Student: The target is alanine racemase from Microbacteriaceae.

Target sequence: MNRAVCSMSAAPEPSGVRRVARLSARALDEALSALITENGDAAEVDLRADAYGHGANEVERRARALGVSRFIRDADASPDVDRTSAIFGFSPGQPPLLSLTGEVVAVKRVAAGTAVSYGYTYRTTGASTLALVGLGYADGVPRSASSTATVRVGDQRGLIAGRIAMDQLVVDLGDAEATVGDDAVLWDDAESFAGWCAATGRAPAELTTRLGPRIRRVWSDA

Starting minibinder sequence: SDTITVTITFRNGNYVRVVVTIIDEDGNELSVKADGYEDDDGYATVTVKDFAGVRYTVRFRVR

In silico complex, binder last:
Amino acid sequence: MNRAVCSMSAAPEPSGVRRVARLSARALDEALSALITENGDAAEVDLRADAYGHGANEVERRARALGVSRFIRDADASPDVDRTSAIFGFSPGQPPLLSLTGEVVAVKRVAAGTAVSYGYTYRTTGASTLALVGLGYADGVPRSASSTATVRVGDQRGLIAGRIAMDQLVVDLGDAEATVGDDAVLWDDAESFAGWCAATGRAPAELTTRLGPRIRRVWSDA
Amino acid sequence: SDTITVTITFRNGNYVRVVVTIIDEDGNELSVKADGYEDDDGYATVTVKDFAGVRYTVRFRVR
């Protein structure tokens, strides 16, 4: 007879599956300050499409706190000034403002040559640890990332194995170990974000703008 | 026979969240996140699926 090992988590999870877009408050404040220095009273922040998926309300609140009074909104018919790249980290070589992390919800060890996901479009080349991650195309993960983009679990960045499903994707971690509850990082720096853009054929703004409402936006002071 | 281990990772009231680990006779291991509710007898039941869709229903003592 197996007994449960009782271990209490310190904090509750919002929906049972962790889906987090982490945004740097410091990076935004620095970009806004630079915008204000360059433009003075003409400084303007684009809030269209929920601030390109970053959360229009909080971006506006932070911009107003620094003295910005001009905003582009979804109702506006005109102003087509490309001021978004530096604010949101869309420029080449720039870290993205928004890092995207999911949760490992299952782990399985499989033999070499194992066909993965439906349609059997991917096969492991060696024995592998497979991690099931609770982010899918319903969350705005492009299906074009299937078998082309990578996800980091711990220190191992592994290929997405097979087709991305509505609510989940599989990552092939090779010989690395993974634990249920681990963070699965899609992108969190300039290199990984550029890698996702290249793998999907999507512009930076396209990747963030399509992120869905099941992903919680969390602002950090670091 | 299979070895099944349940680790409770979170509780709030009757709600429990767990990781279910299943090790078969050949040593193959599957770990899956699941949740359920403690009943009046101090037990909870969870259902997990493996990557192939095979279902496992596990009843375990919470208290």
């Amino acid at each position: 007879m197996n007994r449960a090992v009782c271990s209490m988590s310190a904090a509750p999870e919002p929906s049972g599956v962790r889906r987090v877009a982490r945004l740097s408050a410091r990076a935004l404040d620095e970009a806004l300050s630079a915008l204000i220095t360059e433009n003075g009273d003409a400084a303007e922040v684009d809030l269209r499409a929920d601030a390109y998926g970053h959360g229009a309300n909080e971006v506006e609140r932070r911009a107003r706190a620094l003295g910005v009074s001009r905003f582009i909104r979804d109702a506006d018919a005109s102003p087509d000034v490309d001021r978004t790249s530096a604010i949101f980290g869309f420029s080449p070589g720039q870290p993205p403002l928004l890092s995207l992390t999911g949760e490992v919800v299952a782990v399985k060890r499989v033999a070499a040559g194992t066909a993965v996901s439906y349609g059997y479009t991917y096969r492991t080349t060696g024995a592998s640890t497979l991690a099931l991650v609770g982010l899918g195309y319903a969350d705005g993960v492009p299906r074009s990332a299937s078998s082309t983009a990578t996800v980091r679990v711990g220190d191992q960045r592994g290929l997405i194995a097979g087709r991305i499903a509505m609510d989940q994707l599989v990552v092939d971690l090779g010989d690395a170990e993974a634990t249920v509850g681990d963070d699965a990082v899609l992108w969190d720096d300039a290199e990984s974000f550029a890698g996702w853009c290249a793998a999907t054929g999507r512009a930076p703004a396209e990747l963030t703008t399509r992120l869905g409402p099941r992903i919680r936006r969390v602002w950090s002071d670091a | 026979s299979d070895t099944i281990t349940v680790t409770i990772t979170f509780r709030n009231g009757n709600y429990v969240r767990v990781v279910v680990t299943i090790i078969d006779e050949d040593g193959n291991e599957l770990s899956v996140k699941a949740d359920g509710y403690e009943d009046d007898d101090g037990y909870a039941t969870v259902t997990v699926k493996d990557f192939a869709g095979v279902r496992y229903t596990v009843r375990f003592r919470v208290r």

All structures and binding outcomes here are computed predictions, not laboratory measurements.

What happens when the binder takes Thr3Asp + Val32Phe?

Tutor: The variant scores below the starting design. Binder Val32, on strand 3, originally rests against target Ala106, while binder Thr3 only grazes target Asn2. With both changes there is no reliable pose, so neither the added bulk nor the new charge can be singled out.

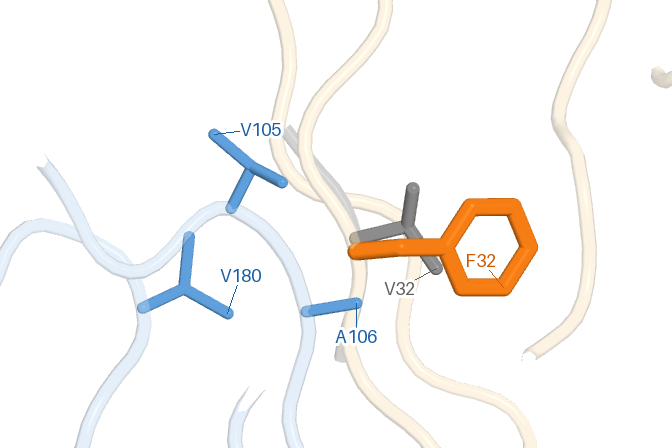
Val32Phe near target Val105, Ala106 and Val180, with the old side chain gray, the new one orange and target residues blue. Throughout, dashed lines are the polar contacts of just the one model drawn; the text counts only contacts that most of the models share.

Student: What does Ser31Val do to the starting design?

Tutor: Computed binding is about unchanged, and the change is not kept. Valine retains the backbone hydrogen bond to target Val107 and adds packing on target Val180, but binder Val19 loses its own contact with that residue. The gain and loss may cancel.

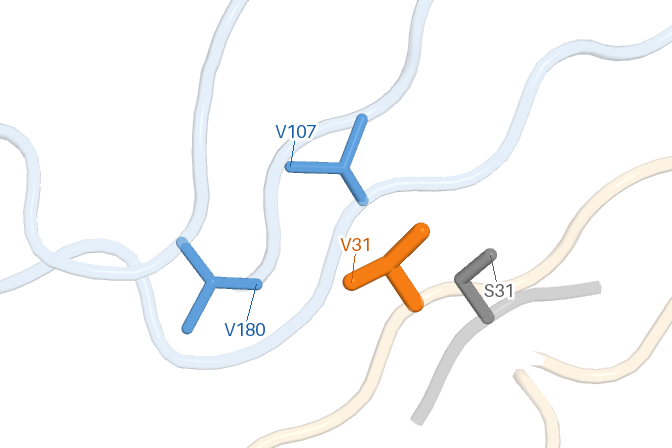
Ser31Val beside target Val107 and Val180.

Student: And Thr3Asn + Phe51Asp?

Tutor: That pair is predicted to be very damaging. Binder Phe51 sits in a loop and lies against target Ala106, Val107, Lys108, Leu130, Leu132 and Val170. A short, charged aspartate probably suits this mostly hydrophobic patch poorly. However, the variant cannot be placed with confidence, and binder position 3 changes too.

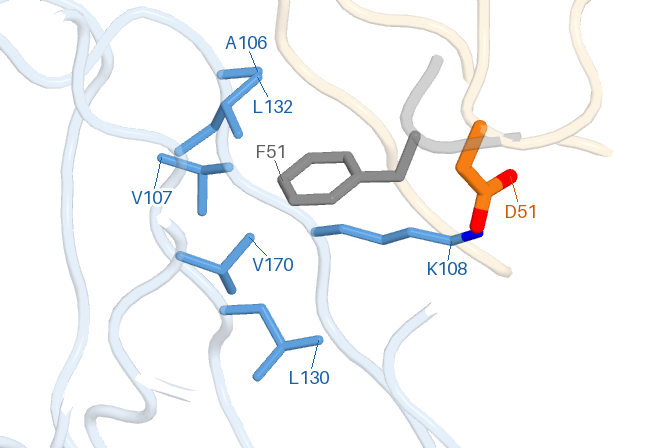
Phe51Asp with target Ala106, Lys108, Leu130, Leu132 and Val170.

Student: How does Ile8Ala fare?

Tutor: It is predicted to be tolerated, with no real gain, so the starting design stays. Binder position 8, on strand 1, pairs with target Ser7 through a backbone hydrogen bond, which needs no particular side chain. Alanine preserves it and also touches target Met8.

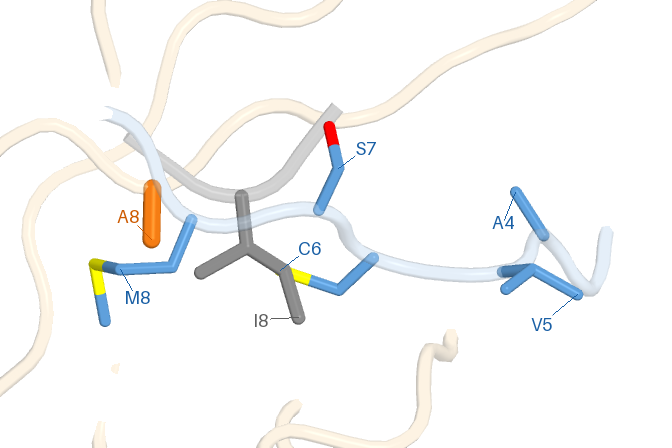
Ile8Ala alongside the target stretch from Ala4 to Met8.

Student: What about Glu29Trp + Lys33Ile?

Tutor: Computed binding goes down. Binder Glu29 only skims the target, but binder Lys33 forms a salt bridge with target Glu103, hydrogen bonds to the backbones of target Gly16 and Val105, and packs against target Val180. Isoleucine cannot supply that charge, a plausible cost, though the new pose is uncertain and the tryptophan may contribute.

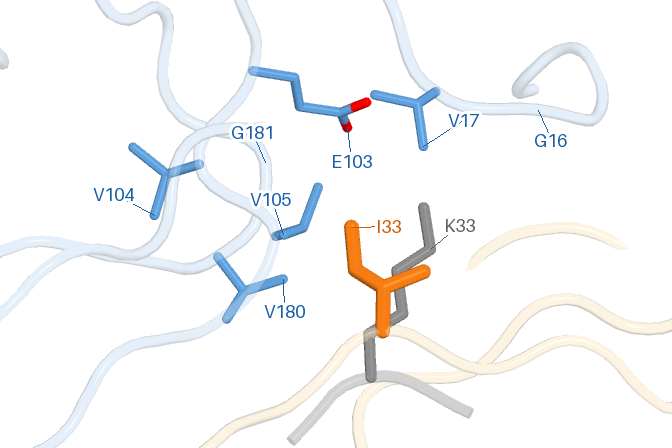
Lys33Ile among target Gly16, Glu103, Val105 and Val180.

Student: What comes of Ser31Phe?

Tutor: It scores above the starting design and becomes the best design so far. Like serine, phenylalanine makes the backbone hydrogen bond from binder strand 3 to target Val107. The binder shifts its pose, but the ring gains no clear contact, so the contacts do not explain the improvement.

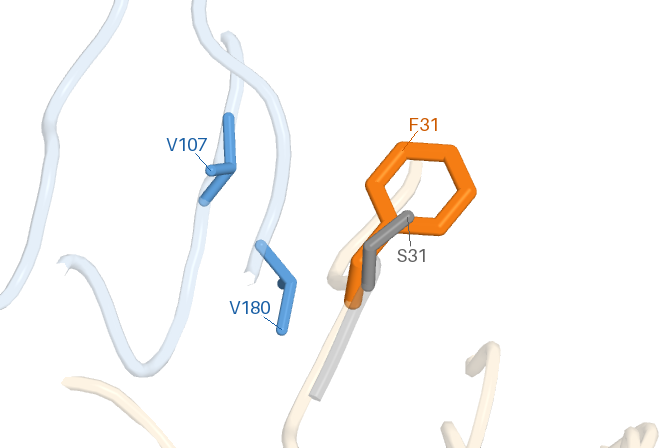
Ser31Phe next to target Val107 and Val180.

Student: With Phe31 carried forward, what does Phe51Ile do?

Tutor: It is computed to be unfavorable. Isoleucine still reaches target Lys108, Leu130 and Val170, but loses the ring's contacts with target Ala106, Val107, Ala131 and Leu132, and the pose moves. Being hydrophobic seems insufficient here, as the broad ring covers more of the patch.

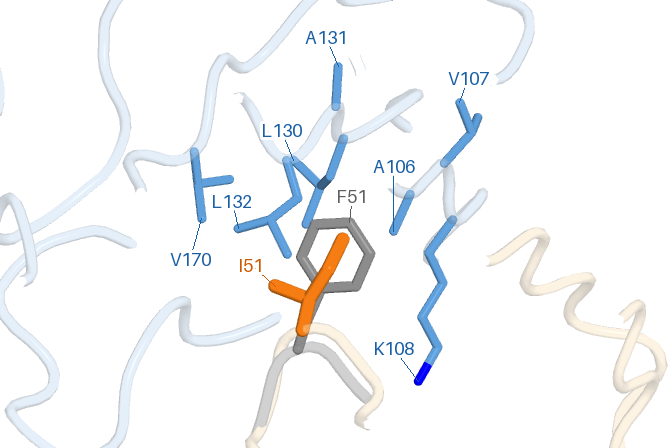
Phe51Ile against target Ala106, Val107, Lys108, Leu130, Ala131, Leu132 and Val170.

Student: How about Val32Thr + Lys33Tyr?

Tutor: This variant scores far below the best design so far and has no dependable pose. Threonine puts a hydroxyl where valine meets the methyl group of target Ala106, and tyrosine lacks the positive charge that pairs with target Glu103. Either or both could be responsible.

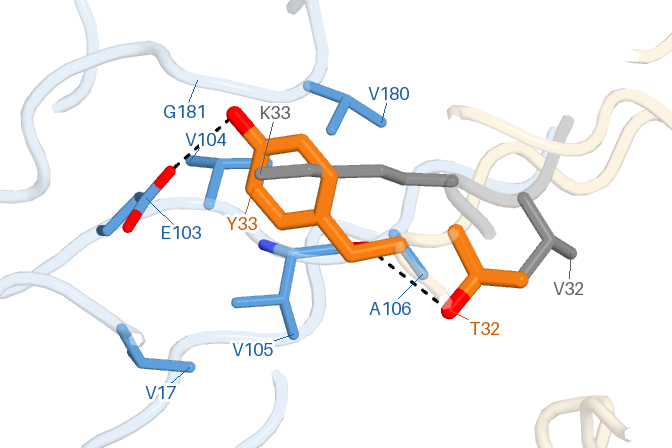
Val32Thr + Lys33Tyr near target Glu103, Val105, Ala106 and Val180.

Student: What is the result of Val19Thr + Asp35Ser?

Tutor: Computed binding goes down sharply. Beforehand, binder Val19 on strand 2 only brushes target Val180, and binder Asp35 on strand 3 hardly reaches target Ser15 and Gly16. Afterward, the binder's placement is unresolved. Such light contacts do not account for so large a drop.

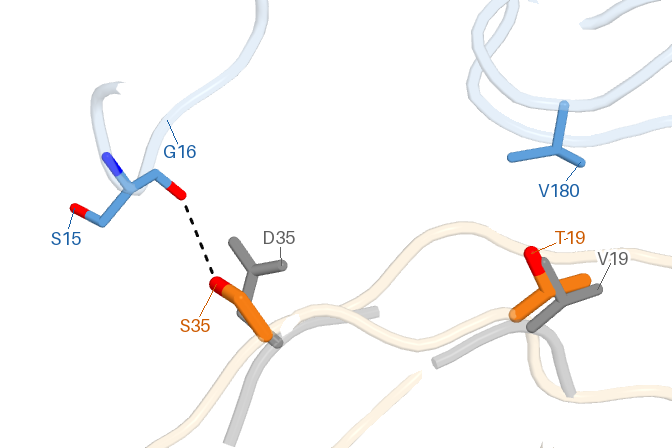
Val19Thr + Asp35Ser with target Ser15, Gly16 and Val180.

Student: And Leu30Phe + Phe31Ser?

Tutor: Together they are predicted to be damaging. Binder Leu30 leans on target Lys108, whose long side chain offers a hydrocarbon surface, and binder position 31 bonds to the backbone of target Val107. Returning to serine undoes an earlier gain, which may explain the loss. With no trustworthy pose, the effect of the new ring remains open.

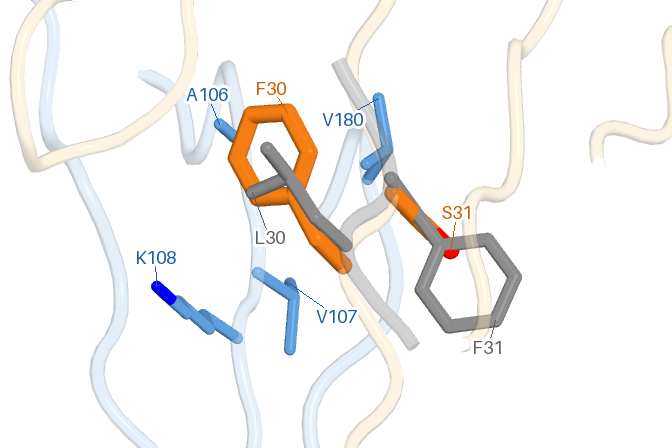
Leu30Phe + Phe31Ser beside target Ala106, Val107, Lys108 and Val180.

Student: What does Phe51Asp do on its own?

Tutor: It scores below the best design so far. In a shifted pose, aspartate keeps contact with target Lys108 and forms a salt bridge to it, but gives up the rest of the patch, including target Leu130, Leu132 and Val170. The charge pair apparently cannot repay the lost hydrophobic packing.

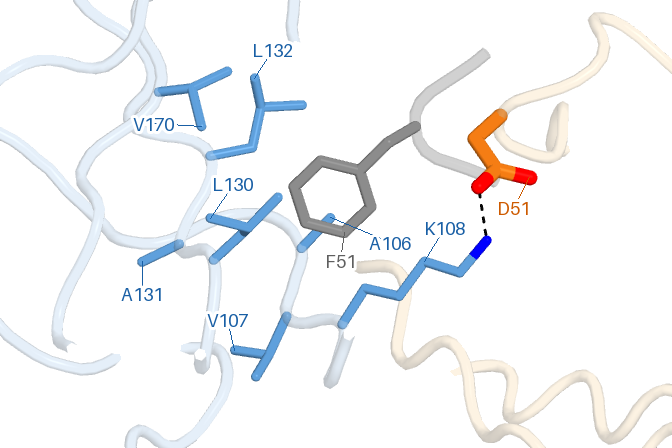
Phe51Asp facing target Lys108, Leu130, Ala131, Leu132 and Val170.

Student: Where does Phe31Thr land?

Tutor: Computed binding goes down, so phenylalanine stays. Threonine generally suits strands, and it keeps the backbone hydrogen bond to target Val107. Serine, valine and phenylalanine all make that bond too, so it cannot explain the preference for the ring.

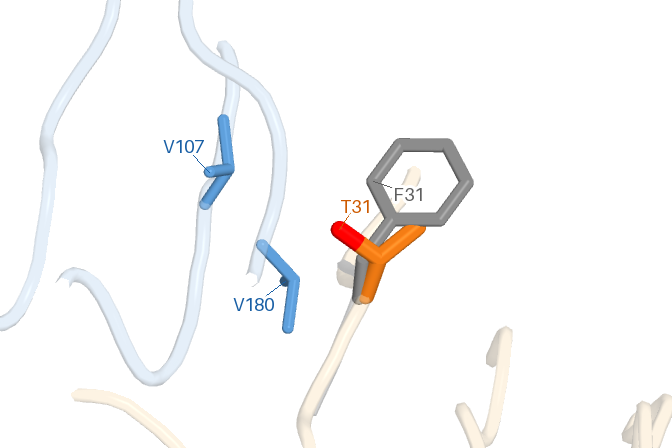
Phe31Thr close to target Val107 and Val180.

Student: What about Lys33Arg + Gly53Gln?

Tutor: The pair is computed to be strongly favorable, and both changes join the best design so far. Arginine keeps the salt bridge to target Glu103 and the hydrogen bonds to target Gly16 and Val105, though it loses lysine's packing on target Val180. Binder position 53, on strand 5, has no lasting target contact before or after. Elsewhere, binder Asp50 gains a salt bridge with target Lys108. That bridge may help, as may arginine's broader charged group or the replacement of a flexible glycine, but neither change is tested alone.

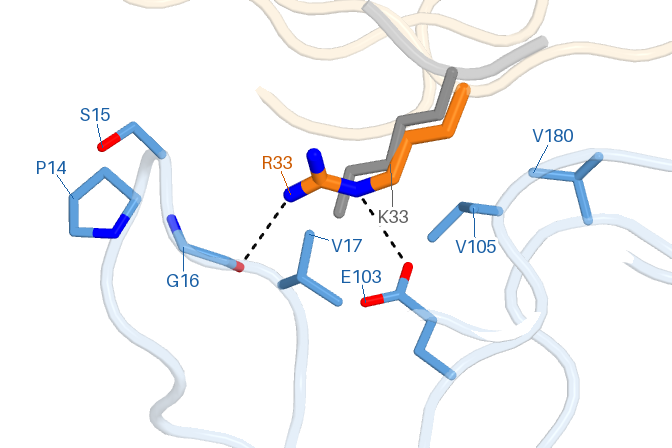
Lys33Arg amid target Gly16, Val17, Glu103, Val105 and Val180.

Student: From there, how does Phe31Thr + Val32Phe do?

Tutor: It scores far below the best design so far. Threonine holds the backbone bond to target Val107 but loses the packing that binder Phe31 now makes there. The new binder Phe32 meets only target Ala106, as valine does, and binder Arg33 picks up target Val180. Phe31Thr is already unfavorable in an earlier design, so the larger drop hints that bulk at binder position 32 adds a cost.

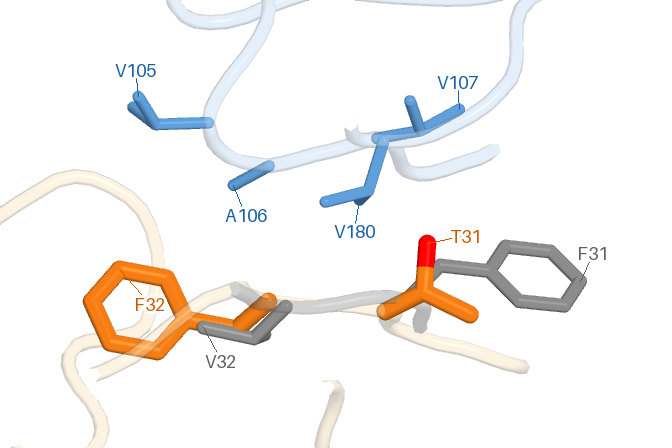
Phe31Thr + Val32Phe by target Val105, Ala106, Val107 and Val180.

Student: And Val32Asn + Arg33Tyr?

Tutor: This is predicted to be severely damaging, and no convincing pose emerges. A polar amide replaces the valine on target Ala106, and the positive partner of target Glu103 disappears. It echoes Val32Thr + Lys33Tyr, again without separating the two effects.

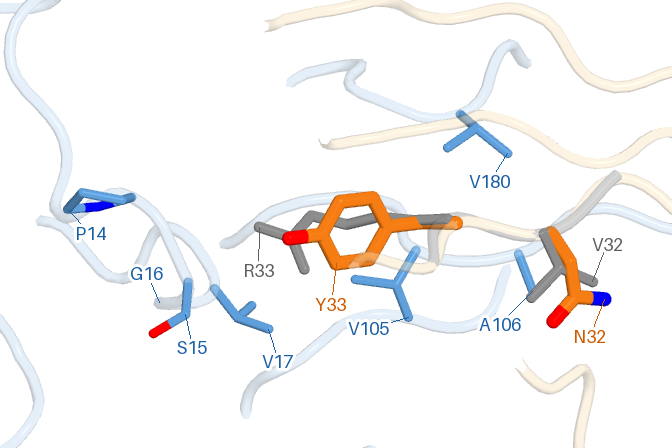
Val32Asn + Arg33Tyr laid onto the earlier design's pose, near target Gly16, Val17, Val105 and Ala106.

Student: What happens with Asn12Arg + Ala52Asp?

Tutor: Computed binding goes up, making this the best design so far, with both changes kept. On binder strand 1, Asn12 grazes target Pro14, whereas arginine finds no steady partner. In the binder loop, Ala52 has no steady contact, while aspartate lightly touches target Ser117 and Tyr118. The pose also shifts, and these faint contacts do not reveal why the pair helps.

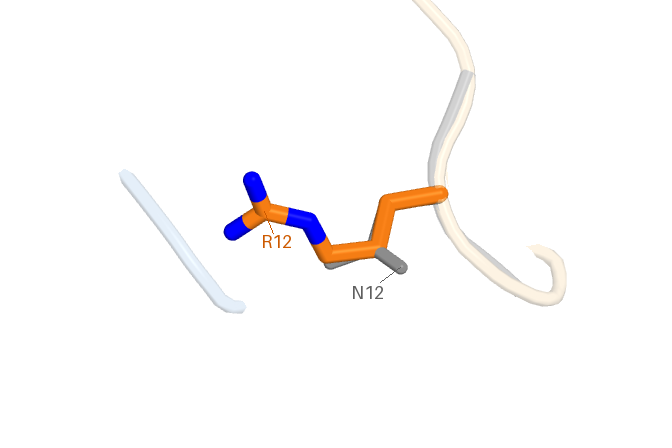
Asn12Arg with the old binder laid onto the new pose and no target residue close enough to be drawn.

Student: How does Thr3Trp + Tyr37Ser compare with that?

Tutor: It is computed to be highly unfavorable. Neither binder Thr3 on strand 1 nor binder Tyr37 on strand 3 has a consistent target contact, and the variant cannot be reliably positioned. The contacts offer no explanation, although disturbing the binder's own fold is a possibility.

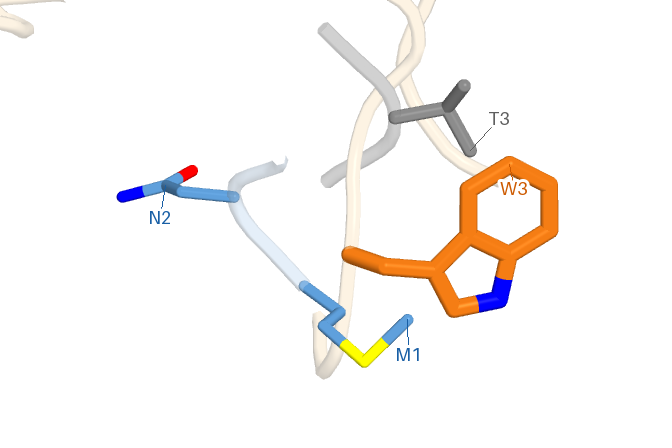
Thr3Trp laid onto the earlier design's pose, beside target Met1 and Asn2.

Student: What does Phe31Leu + Arg59Asn give?

Tutor: It scores below the best design so far. Leucine retains the backbone bond to target Val107 but not the ring's packing against it. On binder strand 5, asparagine loses arginine's marginal contact with target Ala4, and the pose moves. The result fits a preference for phenylalanine at binder position 31, though either change may contribute.

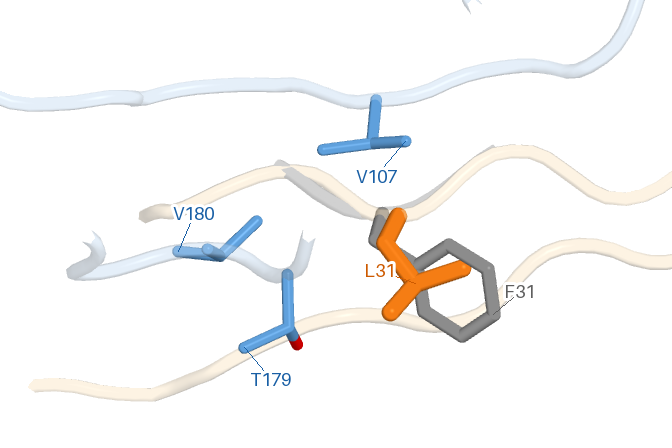
Phe31Leu with target Val107, Thr179 and Val180.

Student: Which design is best overall?

Tutor: The one carrying Asn12Arg + Ser31Phe + Lys33Arg + Ala52Asp + Gly53Gln. It scores far above the starting design, and its interface is predicted with confidence.

Final sequence: SDTITVTITFRRGNYVRVVVTIIDEDGNELFVRADGYEDDDGYATVTVKDFDQVRYTVRFRVR

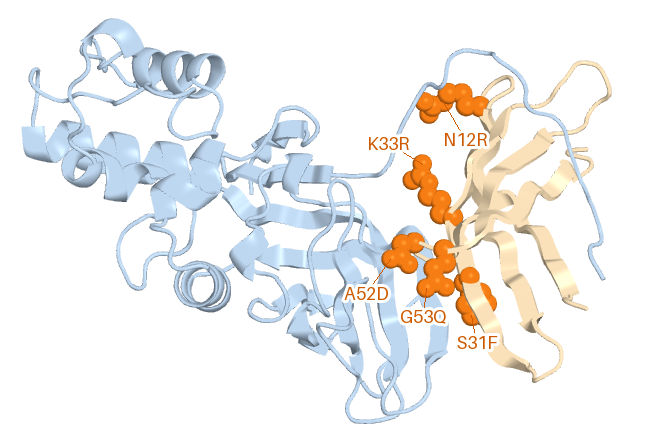
The whole final complex, with the target pale blue, the binder pale orange and side chains that differ from the start as orange spheres.

Student: So what does this target want from a binder?

Tutor: The predictions favor a strand whose backbone pairs with target Val107 and Val105 through binder positions 31 and 33. Phenylalanine does best among the residues tried at 31. At 33, they favor a long, positive side chain that reaches target Glu103, with arginine in the best design. Between them, a small hydrophobic valine seems to suit target Ala106, though its replacements all come paired with other changes.

They also favor a broad aromatic ring at binder position 51, covering the patch around target Leu130, Leu132 and Val170. Nearby, target Lys108 receives packing from binder Leu30 and a salt bridge from binder Asp50.

For predicted binding, avoid a smaller or charged residue at binder position 51, and be wary of bulky or polar residues at 32 and of losing the charge at 33. Positions with little target contact also deserve care, since changes there can move computed binding in either direction.